Scientist: What surface does this minibinder cover?

Colleague: A mostly helical face of a cyanobacterial RiboL-PSP-HEPN domain-containing protein, with hydrophobic patches, a basic stretch and adjoining loops. Every structure and change in binding here is predicted, not measured.

Scientist: The target is: MYPITLGYEEAKNRINSLMQHGHHAEALVTSVFTTEKMLRRTLRKIIVSAGFTSKVAEKLIGKINGLEAIKIYWEFYEPSGKTLIKVIGEREWSQIKQSAEMRNKLVHGVRVYEQSRCQEKTEKLLSTLDIVKQKLDETYGYSGWERFTIRKRNKLHIDPKVKIEENK

The starting binder is: GPMTEEELQELIEALVAEYERLDLRADQLFHAQHDIVEAAGGNPSEQDIADIRELQEEADAVEEPIEVVHQKLIEAFEALQAVQAQ

Modelled complex:
């Protein structure tokens, strides 16, 4: 019918394949990046639903770099004023943050971790991602992974919470 | 000659940055397809479908460089671990 972009299960399969081949540091890095992608795509949809044009939303998303920025800006555009942590859960956010901190230390050379630690953290993050995806889908009808279908609608068409300049 | 620990760390940082750049391009192509479907109200024209297919081809083409970066990152982490074990 029409094309499909990268799906959630394909993203998980890539991470699992890396772990099966013993590439646990790469698997951790990739799992954190997958988490960022899920949240960033959802936030972009939230911004558009708040009444911004797609062009403005792309510019805003381009300036929101990394998990901490995504968390900070989430409540600015969220239709009910909820924080990211309120939506996905404190336990889930804590696991995401711990995994991201380990990834940063690996990438920036501050710390070397054993393969078993990278594997353990990646496995926990994958389980966390399943929960986060479910929470985003339940709350917004969108989590950044769904195929677009001709007849699909989402739940984000609610009155904007953010004032928009009228004299553009 | 073989890379130092510092050179490998710099390479890993550059590879992660390149991966992030490629993924943002893929996100742009993903959102462009989404925008066409939304504008059509779930009833895209033949031209809309052709445009979506073209965007998907571009998105698929981003996948090849992403796989190259993944392979290089694997090799860089393996090399770093070997140097640090000395």

Mutations are always in the binder. His31, in its first helix, rests against target Arg41 and Arg44. Would histidine 31 to asparagine be preferred over the start?

Colleague: Yes, it is predicted to bind better and becomes the incumbent, our best so far. Asn31 touches only target Arg44. A small, neutral amide may fit more easily beside that arginine.

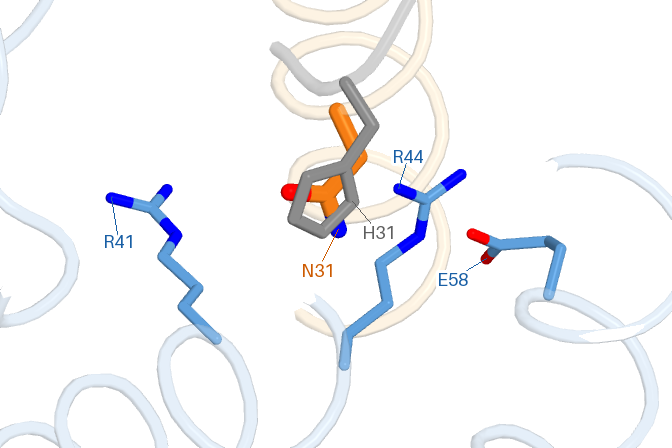
Histidine 31 to asparagine, old side chain gray and new orange, with target Arg41, Arg44 and Glu58 in blue. Each close-up shows one of several predicted models, with close polar atoms joined by dashes; the text counts only contacts that most of the models share.

Scientist: Val16 contacts target Phe33 and Val107, while Asp35 pairs with target Arg44 and hydrogen-bonds to Ser54. Does valine 16 to tryptophan, with aspartate 35 to tyrosine, damage binding?

Colleague: It does; predicted binding suffers badly. Trp16 additionally reaches target Glu26 and Val29, Tyr35 only leans on Ser54, and the binder shifts. Either crowding or the lost salt bridge could be responsible.

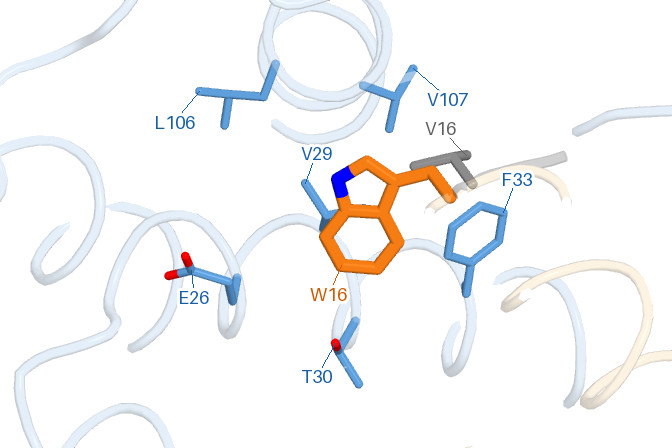
Valine 16 to tryptophan, near target Glu26, Val29, Phe33 and Val107.

Scientist: Glu38 pairs with target Lys45, and Gln56, in the second helix, grazes target Thr5. Could glutamate 38 to glycine and glutamine 56 to arginine boost binding?

Colleague: No, predicted binding stays about level, so the incumbent remains. Gly38 loses contact and Arg56 still only grazes. The salt bridge may be dispensable, or offset as the binder shifts and Gln9 gains hydrogen bonds to the target backbone.

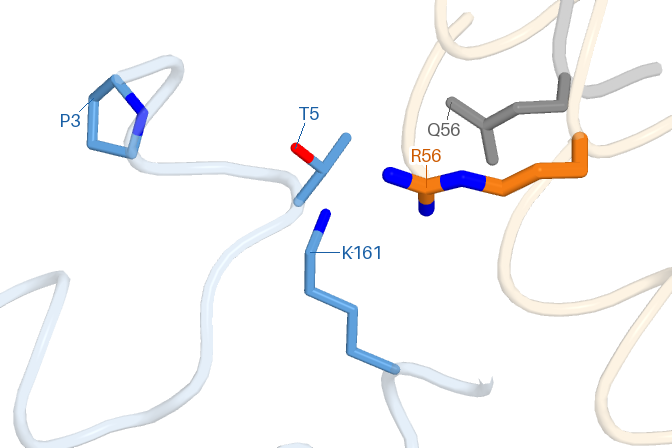
Glutamine 56 to arginine, near target Pro3, Thr5 and Lys161.

Scientist: Would valine 16 to isoleucine, by target Phe33 and Val107, plus asparagine 31 to aspartate, by target Arg44, mature affinity?

Colleague: No, computed affinity erodes sharply. Ile16 keeps the same partners and Asp31 gains a salt bridge to target Arg44, though the binder moves. These contacts don't explain the drop, and neither mutation can be singled out.

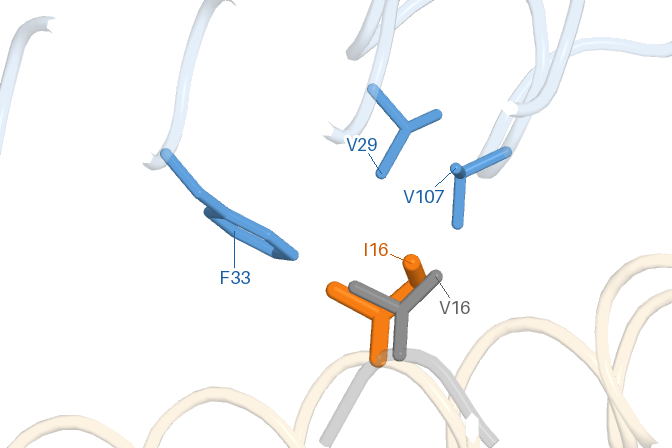
Valine 16 to isoleucine, near target Val29, Phe33 and Val107.

Scientist: If we change only asparagine 31 to lysine, against target Arg44, do we lose affinity?

Colleague: Yes, predicted affinity falls steeply. Lys31 puts a long, positive side chain beside that arginine, probably repelling it. The binder shifts, and its Phe30 leaves target Arg41.

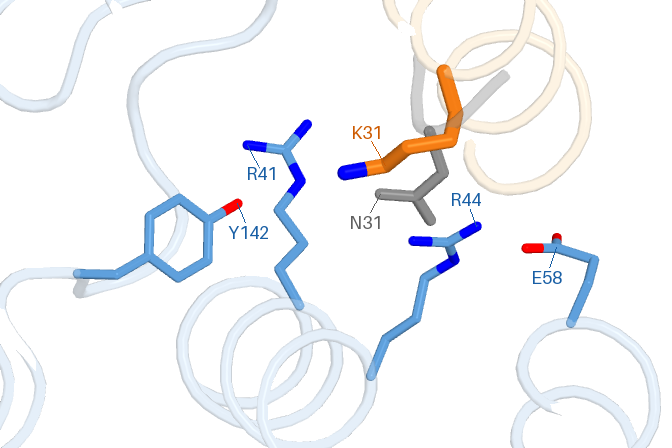
Asparagine 31 to lysine, near target Arg41, Arg44 and Glu58.

Scientist: Asp23 forms a salt bridge with target Lys37. Would aspartate 23 to histidine be preferred over the incumbent?

Colleague: No, neither is predicted to bind better, so we keep the incumbent. His23 settles against target Tyr2 and Ile4, perhaps compensating as both it and binder Asp27 lose their bridges to Lys37.

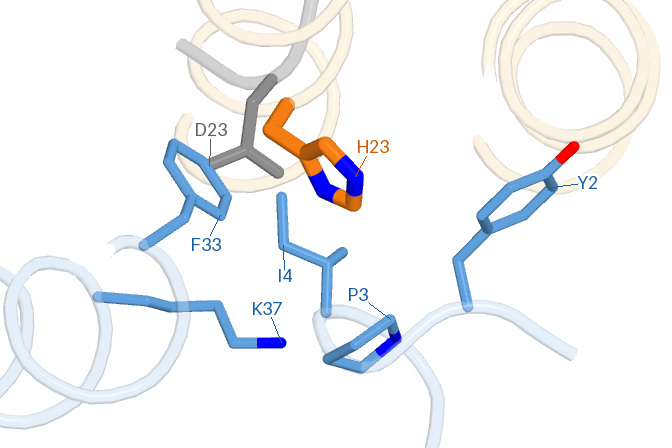
Aspartate 23 to histidine, near target Tyr2, Ile4 and Lys37.

Scientist: Gln9 hydrogen-bonds to the backbone of target Gly109, and Asn31 touches target Arg44. Assess whether glutamine 9 to leucine with asparagine 31 to histidine damages binding.

Colleague: It does, severely, in the prediction. Leu9 still touches Gly109 but cannot make the hydrogen bond. His31 gains one to target Arg44, yet histidine already trails asparagine here, so both mutations may contribute.

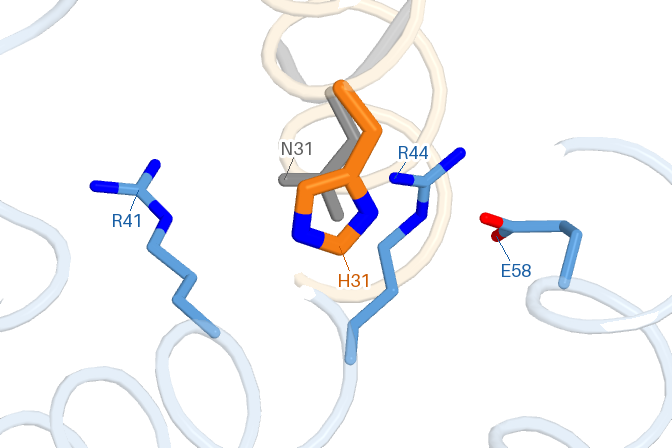
Asparagine 31 to histidine, near target Arg41, Arg44 and Glu58.

Scientist: Could asparagine 31 to glutamine, again at target Arg44, boost binding?

Colleague: No, it is expected to reduce binding. Gln31 keeps the contact, but the binder shifts and its Ile12 leaves target Val107. The amide is the same, so the extra length probably matters.

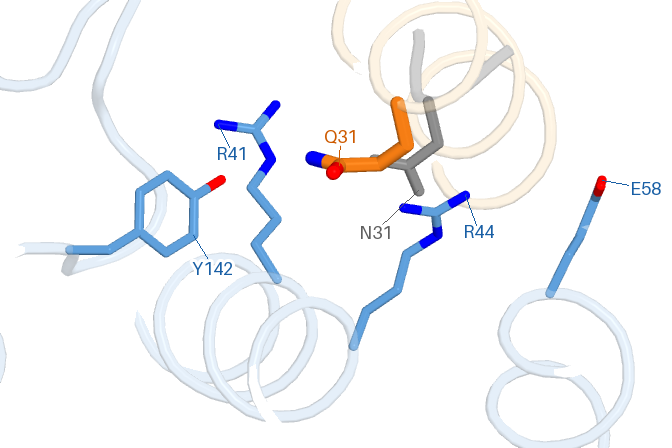
Asparagine 31 to glutamine, near target Arg41, Arg44 and Glu58.

Scientist: In the second helix, Leu73 lies against target Glu26 and Glu78 hydrogen-bonds to target His23. Would leucine 73 to tyrosine with glutamate 78 to serine mature affinity?

Colleague: No, modelled affinity erodes. Tyr73 adds a hydrogen bond to target Thr30, but Ser78 hardly reaches His23. The binder moves and its His70 loses a hydrogen bond to Glu26, so the losses may outweigh the gain.

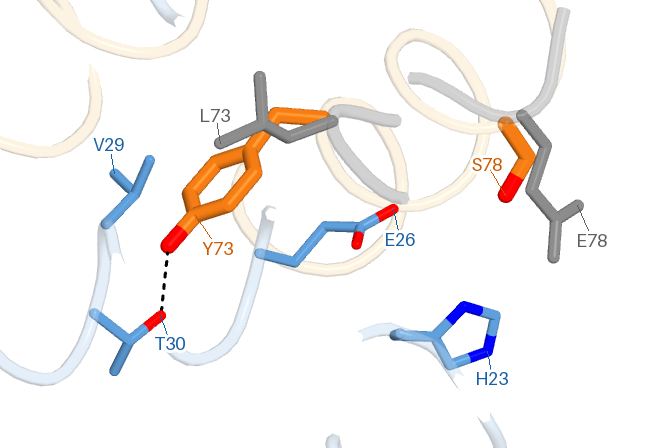
Leucine 73 to tyrosine and glutamate 78 to serine, near target His23, Glu26 and Thr30.

Scientist: Glu67 brushes target Arg14, and Gln81 hydrogen-bonds to target Gln115. With glutamate 67 to tyrosine and glutamine 81 to leucine, do we lose affinity?

Colleague: No, predicted affinity is roughly kept, and the incumbent stays. Tyr67 makes no lasting contact, while Leu81 still rests on Gln115. Neither original polar contact seems essential.

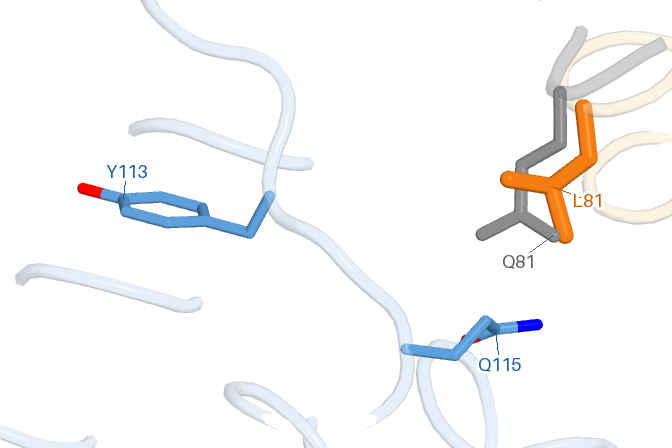
Glutamine 81 to leucine, near target Tyr113 and Gln115.

Scientist: Neither Pro44, in the binder's loop, nor Glu63, in its second helix, steadily touches the target. Would proline 44 to arginine with glutamate 63 to tyrosine be preferred?

Colleague: Yes, this design is predicted to bind better and becomes the incumbent. The binder shifts, with Tyr63 lying against target Ile4 and Thr5 and the binder's Arg44 making no steady contact. The ring's new packing is a plausible reason, though the loop mutation could act indirectly.

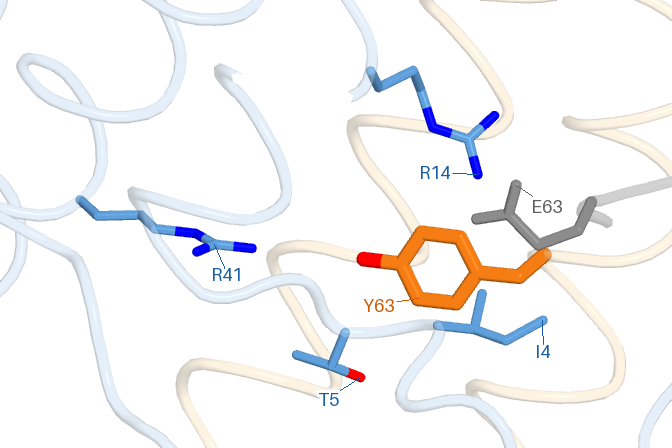
Glutamate 63 to tyrosine, near target Ile4, Thr5, Arg14 and Arg41.

Scientist: Phe30, in the first helix, touches target Thr5, Arg41, Gly144, Glu146 and Phe148. Does phenylalanine 30 to serine damage binding?

Colleague: It does; predicted binding suffers. Ser30 touches only target Ile4, and the binder moves. Serine is probably too small to span the target's helix and loops as the ring does.

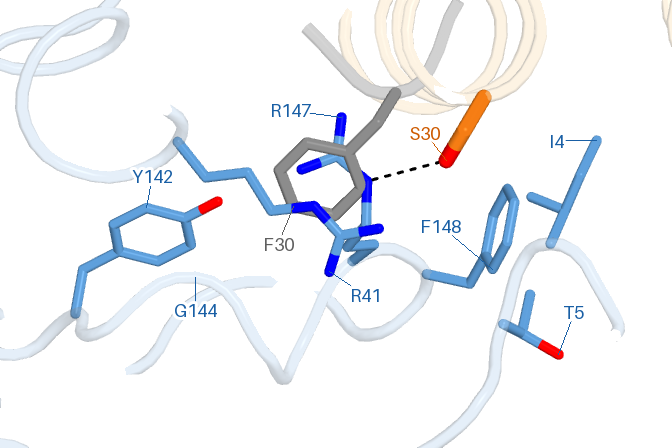
Phenylalanine 30 to serine, near target Ile4, Thr5, Arg41 and Phe148.

Scientist: Asp27 pairs with target Lys37, Arg40 and Arg41, and Tyr63 covers target Ile4 and Thr5. Could aspartate 27 to glutamate with tyrosine 63 to leucine boost binding?

Colleague: No, it likely reduces binding in the model. The binder shifts, Glu27 keeps two bridges but misses Arg40, and Leu63 loses contact. Either the longer acid or the missing ring could account for it.

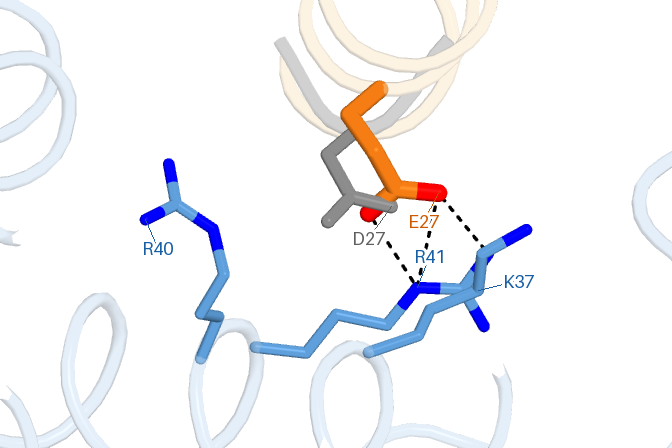
Aspartate 27 to glutamate, near target Lys37, Arg40 and Arg41.

Scientist: Phe30 has that broad contact, and Arg53 touches target Ile150. Would phenylalanine 30 to leucine with arginine 53 to glutamate mature affinity?

Colleague: No, predicted affinity declines. In the shifted complex, Leu30 reaches only target Ile4 and Thr5, and Glu53 loses contact. As with serine, the ring's reach seems to be missed, though position 53 may share the blame.

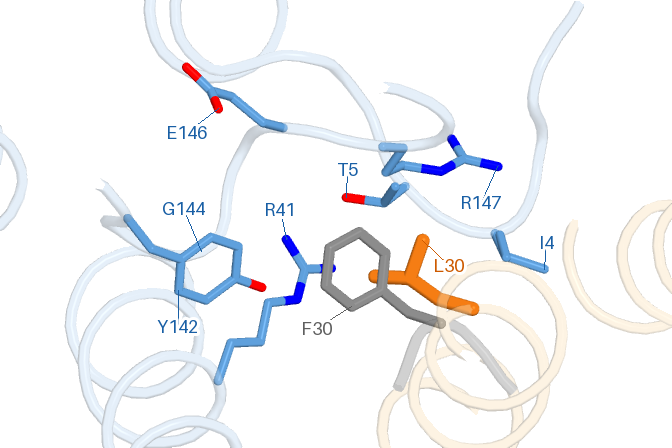
Phenylalanine 30 to leucine, near target Ile4, Thr5, Arg41 and Glu146.

Scientist: His70 rests on target Leu18, and Phe77 on target Ala25, Glu26 and Val29. With histidine 70 to leucine and phenylalanine 77 to isoleucine, do we lose affinity?

Colleague: Yes, computed affinity falls a long way. Both replacements merely skim the target, and binder Ile74 leaves Leu18 as the complex rearranges. Losing both rings probably loosens the second helix's grip, but their effects can't be separated.

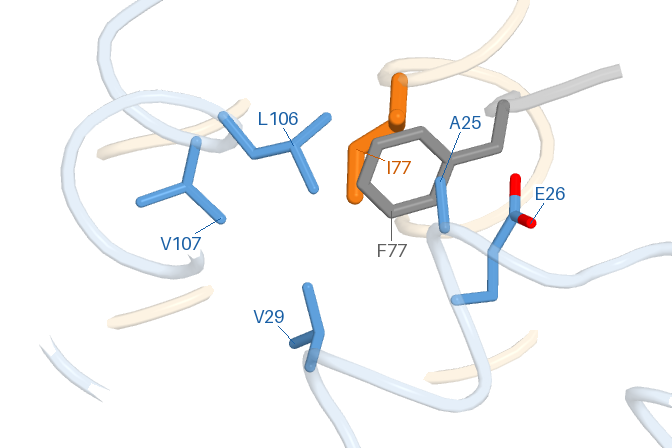
Phenylalanine 77 to isoleucine, near target Ala25, Glu26 and Val29.

Scientist: Which design is best overall?

Colleague: The one combining histidine 31 to asparagine, proline 44 to arginine and glutamate 63 to tyrosine. It is predicted to bind far better than the start, with a confidently modelled interface: GPMTEEELQELIEALVAEYERLDLRADQLFNAQHDIVEAAGGNRSEQDIADIRELQEEADAVYEPIEVVHQKLIEAFEALQAVQAQ

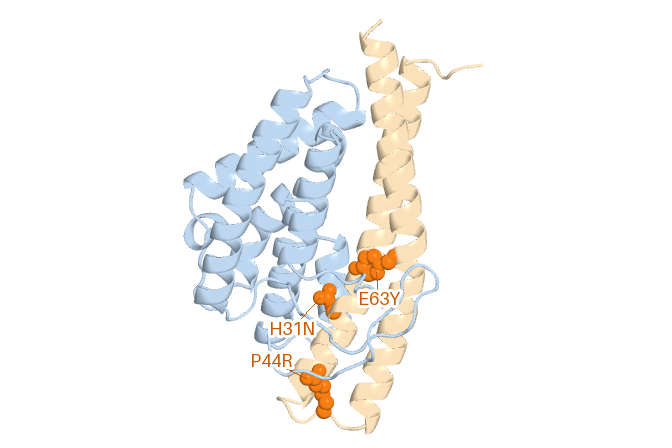
The final complex, target pale blue and binder pale orange, with side chains that differ from the start as orange spheres.

Scientist: What does this target want from a binder?

Colleague: The predictions favor small, neutral Asn31 beside target Arg44, and Phe30 spanning target Arg41 and the neighboring loops. Evidence from paired mutations is less certain, but supports Tyr63 over target Ile4 and Thr5, rings at 70 and 77, compact Val16 against target Phe33 and Val107, and Gln9 bonding to the target backbone. It also favors short acids, Asp27 and Asp35, facing the basic stretch.

Positions 23, 38, 56, 67 and 81 appear more forgiving. The predictions discourage longer or positive side chains at 31, smaller ones at 30, and assuming that an extra salt bridge or hydrogen bond means tighter binding.